# An acid beside a greasy groove: building a binder for a plasmid stabilization protein

An aspartate gives this site its character. It sits on a target helix right beside a leucine and an isoleucine, so a binder that covers the greasy residues must also answer a negative charge. The target is the plasmid stabilization protein from Microbacteriaceae, and the binder is a 69-residue minibinder. The structures and the binding effects described here all come from computation; plausible as they are, nobody has measured them.

Target sequence: MSRRVVPTARAREDVERAINHYASEGADLAALGFIDALADAHALLADHPSIGSTRLTAEVGLPEFRTLPLQRYPYLLVTADEADAVRIIRVLHTSRDIPAELRARS

Starting binder sequence: DLLEFIDEAEEKMAEIVKKFPGSGKIIELAKKALEGAKSPKDPKEALEVAQRFQRILSKIRILFKIVHD

A model of the two together, with the target as the first chain:
């Protein structure tokens, strides 16, 4: 049975920032494809709430979170399988220091 | 037909801006595609521009559903 998949306010901001980045660089097709990749990940999380790795998140003391790479794009979804929904916590570019991003409130 | 399309597109764009004010650059892409439809060089170009606009619009609606539902 599919689970609800719900982004946090911070994850929405991450997504908007990524899309605006591709669109501002004139990469219109890339911006549209990012939406498709995100839709694919959303569906995957709905069907497989515990998909992803705990390796990075356990390292920073957040074992309840998982990471899932976005297909085709250098982004990582940080997720949590919560009682009411699968939560998308962050959507972060892989060039960033992911452990530092998860520890910081930046 | 084209004029009716442009009128409907402008109404849809206004609705999207109300619902998704933080969508910035992706909305600008849709507006640019719509502007291209207003002054096509020939009917084939008009069709291509209209199809590009509809594709952008459909993606914006998918995004809204994901981030606001």
């Amino acid at each position: 049975m599919s689970r609800r998949v719900v982004p946090t306010a911070r994850a929405r901001e991450d997504v908007e920032r990524a899309i605006n980045h591709y669109a501002s660089e004139g990469a219109d097709l890339a911006a549209l494809g990012f939406i498709d990749a995100l839709a694919d990940a959303h569906a995957l999380l709905a069907d497989h709430p515990s998909i992803g790795s705990t390796r990075l998140t356990a390292e920073v003391g957040l074992p309840e979170f998982r990471t899932l790479p976005l297909q085709r794009y250098p982004y990582l979804l940080v997720t949590a399988d919560e009682a009411d929904a699968v939560r998308i916590i962050r959507v972060l570019h892989t060039s960033r220091d992911i452990p530092a991003e998860l520890r910081a409130r930046s | 037909d084209l004029l009716e399309f442009i009128d409907e597109a402008e109404e849809k764009m206004a609705e999207i801006v109300k619902k998704f004010p933080g969508s910035g650059k992706i909305i600008e892409l849709a507006k640019k595609a719509l502007e291209g439809a207003k002054s096509p060089k020939d009917p084939k170009e008009a069709l291509e521009v209209a199809q590009r606009f509809q594709r952008i619009l459909s993606k914006i609606r998918i995004l809204f559903k994901i981030v606001h539902d």

That aspartate is Asp36 of the target. Around it, target helices supply Ile19, Ala23, Leu32, Ile35, Leu38 and Ala39, with Arg12 at one edge and Asn20 and Asp28 at another. The starting binder met this surface with its second and third helices. Lys59 of the binder formed a salt bridge with Asp36, while binder residues Ile26, Leu29, Ile62, Leu63 and Ile66 covered greasy ground. Each round below was built on the current lead, meaning the best design so far.

## The edge at Asn20 and Asp28

Round one combined Lys25Glu + His68Tyr. Lys25, on the binder's second helix, made a backbone hydrogen bond to target Asn20 and packed against Asn20, Ala23 and Ser24. His68, near the end of the third helix, only grazed Arg12. The pair left predicted binding about level, so the starting design stayed the current lead. Glu25 kept only its contact with Asn20, while Tyr68 packed on Arg12 and Glu16 and hydrogen-bonded to Glu16. Elsewhere, binder Ile62 lost its contact with Ile35. Tyrosine's larger, polar side chain may have offset what was lost, though the pair cannot be separated.

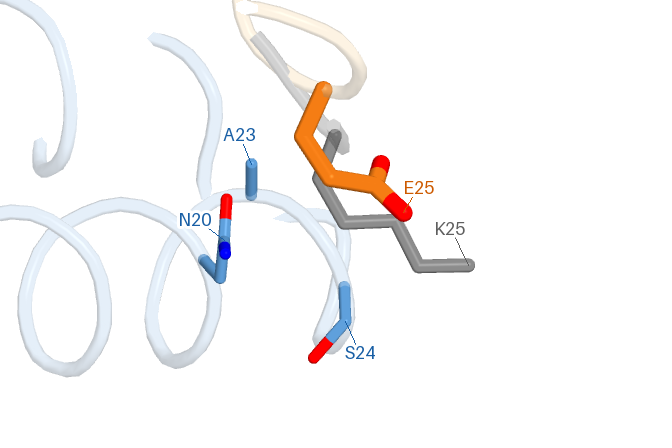
The Lys25Glu replacement beside target residues Asn20, Ala23 and Ser24, with the old side chain in gray, the new one in orange and the target's residues in blue. In every panel, a dashed line is a polar contact in that particular model; the text counts only contacts that most of the models share.

Round two combined Lys25Ser + Leu29Asn, both on the second helix. Lys25 had the contacts just described, and Leu29 packed on target Ala23 and Asp28. The modelled interface deteriorated, and the lead was kept. Neither new side chain could be placed reliably, so there are no new contacts to read. A likely factor is that asparagine is a poor substitute for leucine's greasy surface, but the serine came with it and the blame cannot be divided.

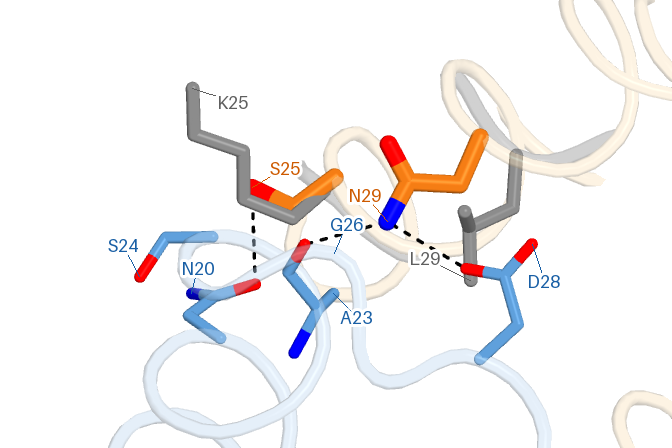
The Lys25Ser and Leu29Asn replacements, shown with target residues Asn20, Ala23, Ser24, Gly26 and Asp28.

## From Ile19 to Arg12

Round three moved to the third helix with Leu63Phe + Val67Thr. Leu63 packed between target Ile19 and Ile35. Val67 packed on Arg12 and also gave it a backbone hydrogen bond. Together the replacements were predicted to impair binding severely, and the lead did not change. The model offered no trustworthy position for either residue. Phenylalanine may be too large for the space leucine filled, while threonine adds polarity at 67; the round does not say which mattered more.

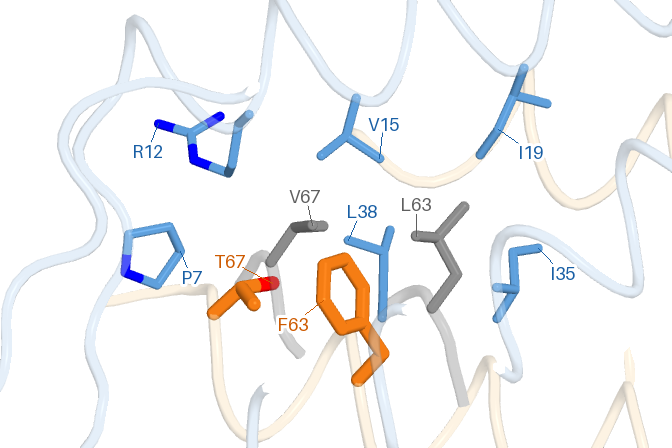
The Leu63Phe and Val67Thr replacements, shown with target residues Pro7, Arg12, Val15, Ile19, Ile35 and Leu38.

Round four made a single replacement, Val67Leu, at the same Arg12 contact. This version came out ahead in the prediction by a plain margin and became the current lead. Leu67 kept the backbone hydrogen bond and the packing on Arg12, and it added a contact with target Val15. The longer greasy side chain probably covers more of this edge than valine could.

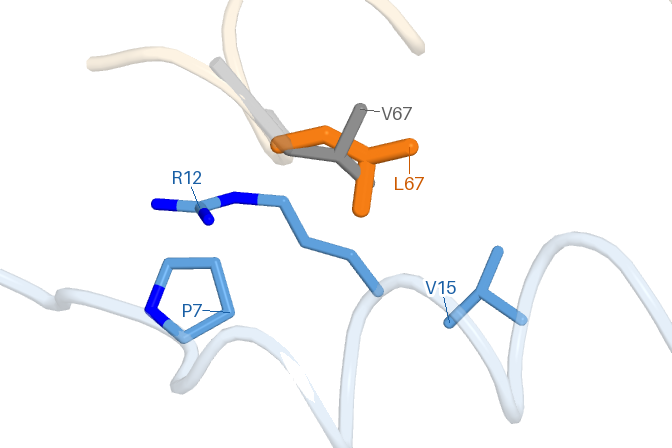
The Val67Leu replacement beside target residues Pro7, Arg12 and Val15.

## The face of Ile35 and Asp36

Round five tested Ile62Leu, on the third helix, where Ile62 packed on target Ile35. The prediction barely moved, and the lead stayed in place. Leu62 still packed on Ile35 and also reached Ala39, but binder Ile26 no longer packed on Leu32. One contact gained and one lost may simply have balanced, as might be expected when one greasy side chain replaces another of the same size.

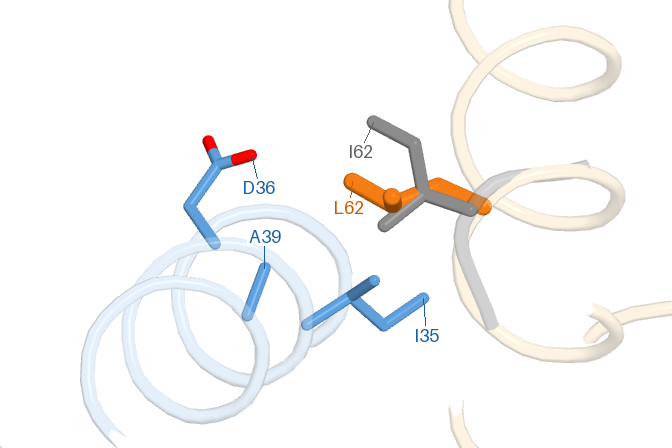
The Ile62Leu replacement beside target residues Ile35, Asp36 and Ala39.

Round six combined Gly24Leu + Lys59Tyr. Gly24, at the second helix, merely brushed Asn20. Lys59, on the third, packed on Leu32, Ile35 and Asp36 and held the salt bridge with Asp36. Predicted binding was again about unchanged, so neither replacement was carried forward. Leu24 found no lasting contact with the target. Tyr59 lost the salt bridge but packed on the same three residues; its broad ring and polar hydroxyl may partly stand in for lysine.

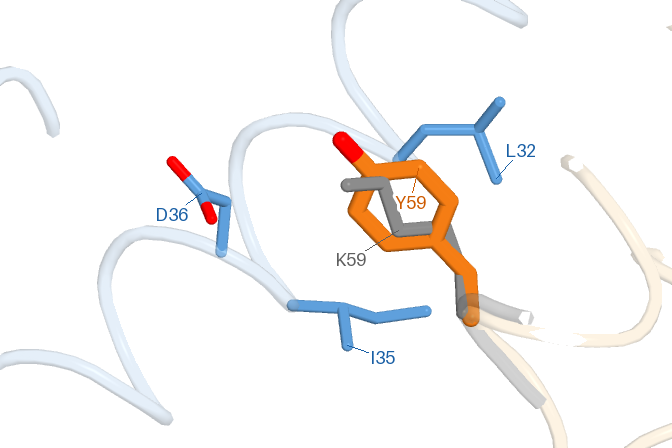
The Lys59Tyr replacement beside target residues Leu32, Ile35 and Asp36.

Round seven returned to the binder's Leu63, still packed on Ile19 and Ile35, with Leu63Tyr alone. The modelled interface deteriorated sharply, and the lead stood. Tyr63 had no dependable placement. With no partner replacement to share the blame, the likely reading is that a large aromatic side chain does not suit this greasy spot.

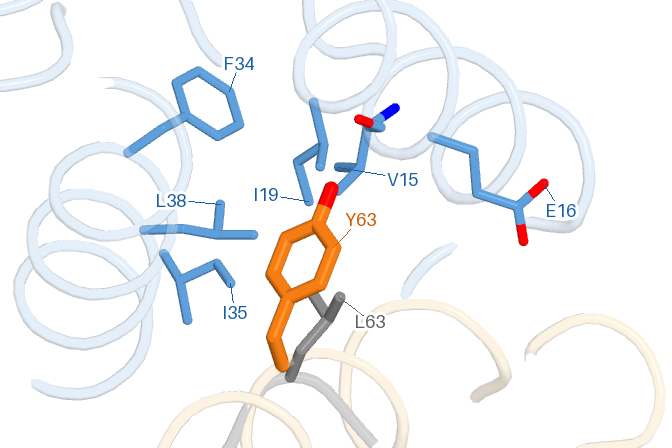
The Leu63Tyr variant laid onto the earlier design's pose, with target residues Val15, Glu16, Ile19, Phe34, Ile35 and Leu38.

Round eight went back to the salt bridge with Lys59Phe. The lysine still packed on Leu32, Ile35 and Asp36 while pairing with the acid. Phenylalanine came out behind in the prediction, and lysine was retained. No reliable contacts could be read for Phe59. It has a ring like tyrosine's, but nothing polar to offer Asp36, which may be why it fared poorly.

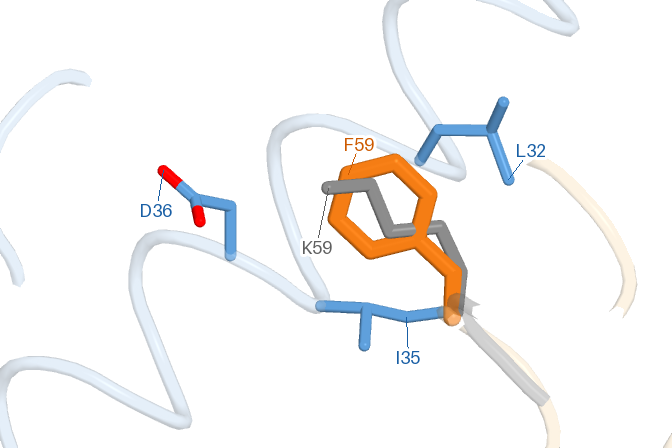
The Lys59Phe replacement beside target residues Leu32, Ile35 and Asp36.

Round nine tried Lys59Gln against the same lysine contacts. This too was predicted to impair binding, and the lead was unchanged. Gln59 was well engaged: it hydrogen-bonded to Asp36 and to the backbone of Leu32, and packed on Leu32 and Ile35. Binder Ile26, however, lost its contact with Leu32. Glutamine is polar but carries neither lysine's charge nor tyrosine's ring, so its hydrogen bonds may not have been enough.

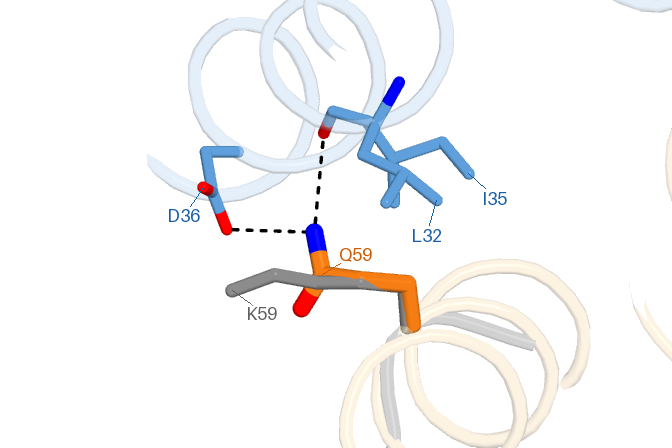
The Lys59Gln replacement beside target residues Leu32, Ile35 and Asp36.

## Ile19, Leu32 and Asp28

Round ten combined Ile26Leu + Asp69Asn. Ile26, on the second helix, packed on target Ile19 and Leu32. Asp69, in the loop at the binder's end, just touched Val5. The pair was predicted to improve binding by a large margin and became the current lead. Leu26 packed on Ile19 and Ile35, Asn69 had no steady contact, and binder Lys32 gained a salt bridge with target Asp28. That new charge pair may have helped, but the two replacements were never separated, so neither can claim the gain.

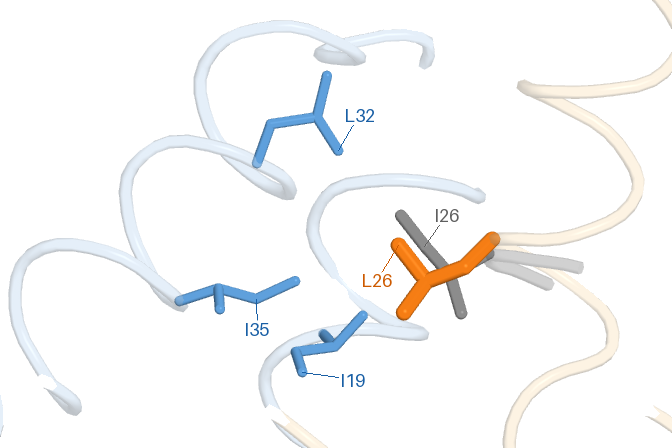
The Ile26Leu replacement beside target residues Ile19, Leu32 and Ile35.

Round eleven combined Lys59Val + Leu67Val on the third helix. Lys59 packed on Leu32 and Ile35 and paired with Asp36; Leu67 held Arg12 through packing and its backbone hydrogen bond, and also packed on Val15. The result fell far behind in the prediction, and both original residues stayed. Neither valine was placed with confidence. Valine is short and uncharged, so it can neither pair with Asp36 nor cover as much as leucine, though the two effects remain entangled.

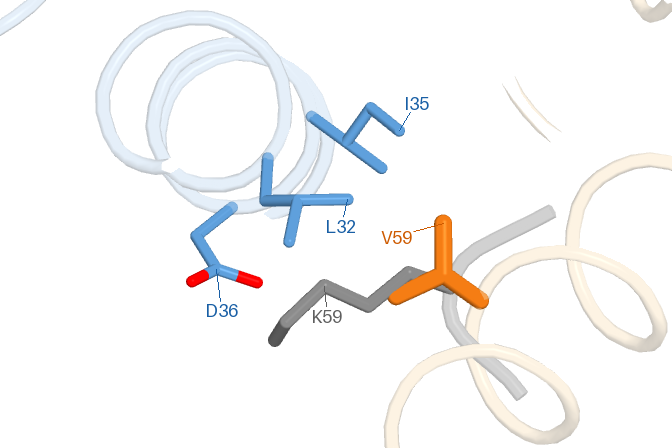
The Lys59Val variant laid onto the earlier design's pose, with target residues Leu32, Ile35 and Asp36.

Round twelve was Leu29Ile, on the second helix, where Leu29 packed on Asp28 and Leu32. The modelled interface improved plainly, and isoleucine joined the current lead. Ile29 packed on the same two target residues, so the listed contacts do not explain the gain.

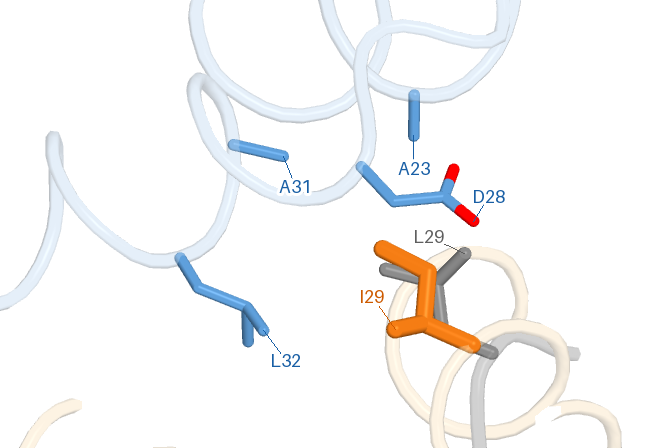
The Leu29Ile replacement beside target residues Ala23, Asp28, Ala31 and Leu32.

## The end at Leu38, Ala39 and His42

Round thirteen combined Ile62Ser + Ile66His on the third helix. By now Ile62 only skimmed Ala39, while Ile66 packed on Leu38, Ala39 and His42. The modelled interface deteriorated heavily, and both isoleucines were kept. Neither new residue had a credible placement. Two polar side chains in place of two greasy ones probably weakened this end, but their shares are unknown.

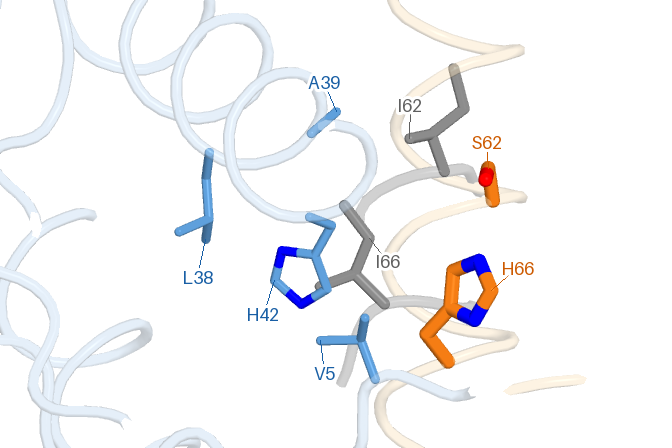
The Ile66His and Ile62Ser replacements, shown with target residues Val5, Leu38, Ala39 and His42.

## Leu32 and Asn20 revisited

Round fourteen combined Ile56Phe + His68Gly, again on the third helix. Ile56 packed on Leu32, and His68 lightly touched Arg12. Predicted binding was impaired severely, and the lead held. Phe56 still packed on Leu32 and Gly68 touched nothing steadily. Binder Phe20 picked up Glu16, but Leu26 lost Ile35 and Ile29 lost Leu32. The bulkier phenylalanine may have pushed its neighbors out of place, although the glycine cannot be cleared.

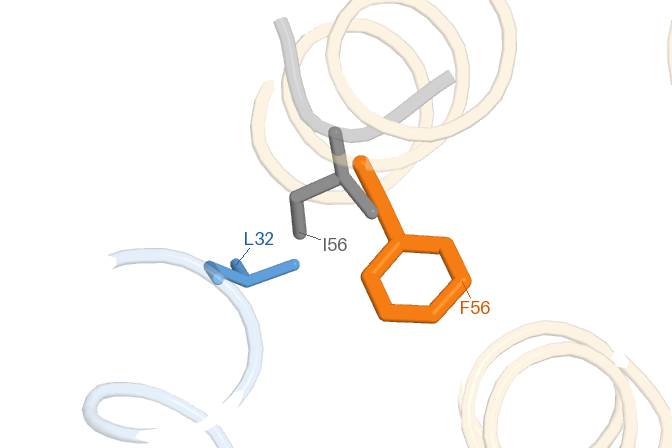
The Ile56Phe replacement beside target residue Leu32.

Round fifteen was Ser23Leu, at a second-helix position with no steady target contact. It came out behind in the prediction, so serine stayed. Leu23 did pack on Glu16 and Ile19. Lys25 regained a backbone hydrogen bond to Asn20 and packed on Ser24, and Leu26 touched Leu32. In exchange, Leu26 lost Ile35, Ile29 lost Leu32, and Lys32 lost its salt bridge with Asp28. The new greasy contacts may not have repaid those losses, the charge pair among them.

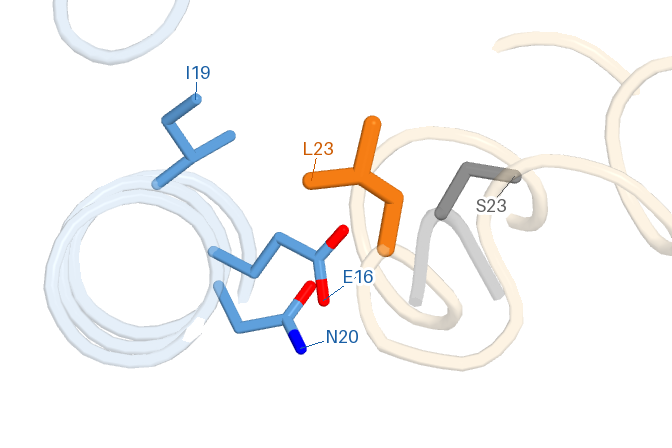
The Ser23Leu replacement, with the old binder laid onto the new pose, beside target residues Glu16, Ile19 and Asn20.

Round sixteen was Lys25Thr, where Lys25 packed on Asn20 and Ala23. The outcome was about even, and lysine remained in the lead. Thr25 packed on Asn20 and hydrogen-bonded to it, but no longer reached Ala23. A small polar residue can apparently still satisfy a polar neighbor here.

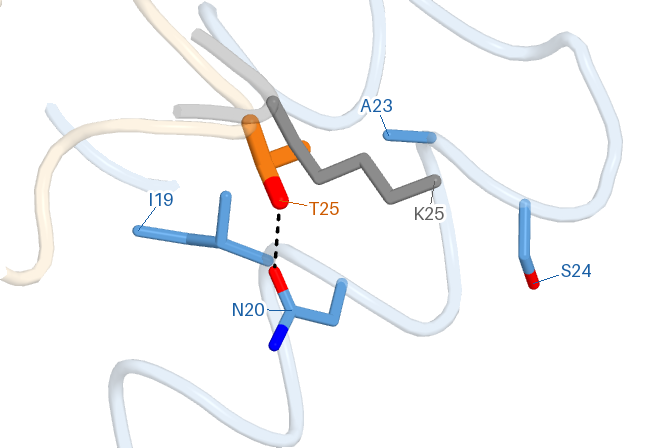
The Lys25Thr replacement beside target residues Ile19, Asn20, Ala23 and Ser24.

The best design overall is therefore the lead set by Leu29Ile. It carries Ile26Leu, Leu29Ile, Val67Leu and Asp69Asn, and is predicted to bind far better than the starting design.

Final binder sequence: DLLEFIDEAEEKMAEIVKKFPGSGKLIEIAKKALEGAKSPKDPKEALEVAQRFQRILSKIRILFKILHN

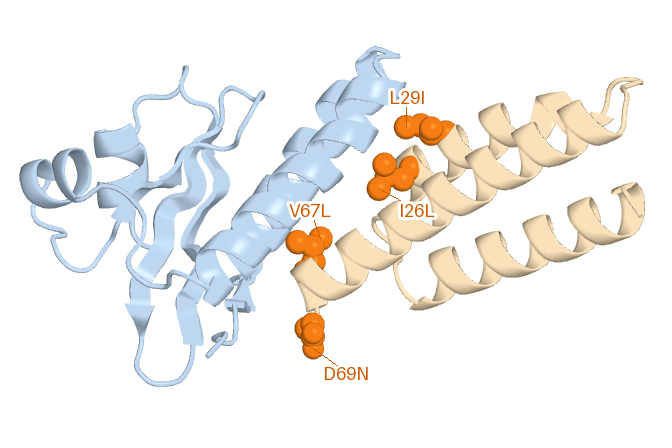
The whole final complex, with the target in pale blue, the binder in pale orange and the side chains that differ from the start as orange spheres.

## What this target wants from a binder

The predictions favor a greasy core with charges at its rim. Binder position 63 wants leucine against Ile19 and Ile35; tyrosine alone was strongly disfavored, and phenylalanine failed in company. Position 67 favors leucine over valine beside Arg12 and Val15. Position 29 favors isoleucine over leucine near Asp28 and Leu32, for reasons the contacts do not show. Leucine at 26 belongs to a large gain shared with asparagine at 69.

At position 59, lysine suits Asp36 best overall. Tyrosine held level alongside another replacement, whereas phenylalanine and glutamine each fell behind alone. Lys32, facing Asp28, is worth preserving. Isoleucine at 56 and 66 looks sensible, but the evidence against phenylalanine and histidine there comes from paired replacements. Position 62 accepted leucine, and position 25 is forgiving: threonine alone changed little.

What to avoid, on these predictions, is a large aromatic side chain at 63, the loss of lysine's charge at 59 without a good stand-in, and extra greasy bulk at 23, where new contacts came at the expense of established ones.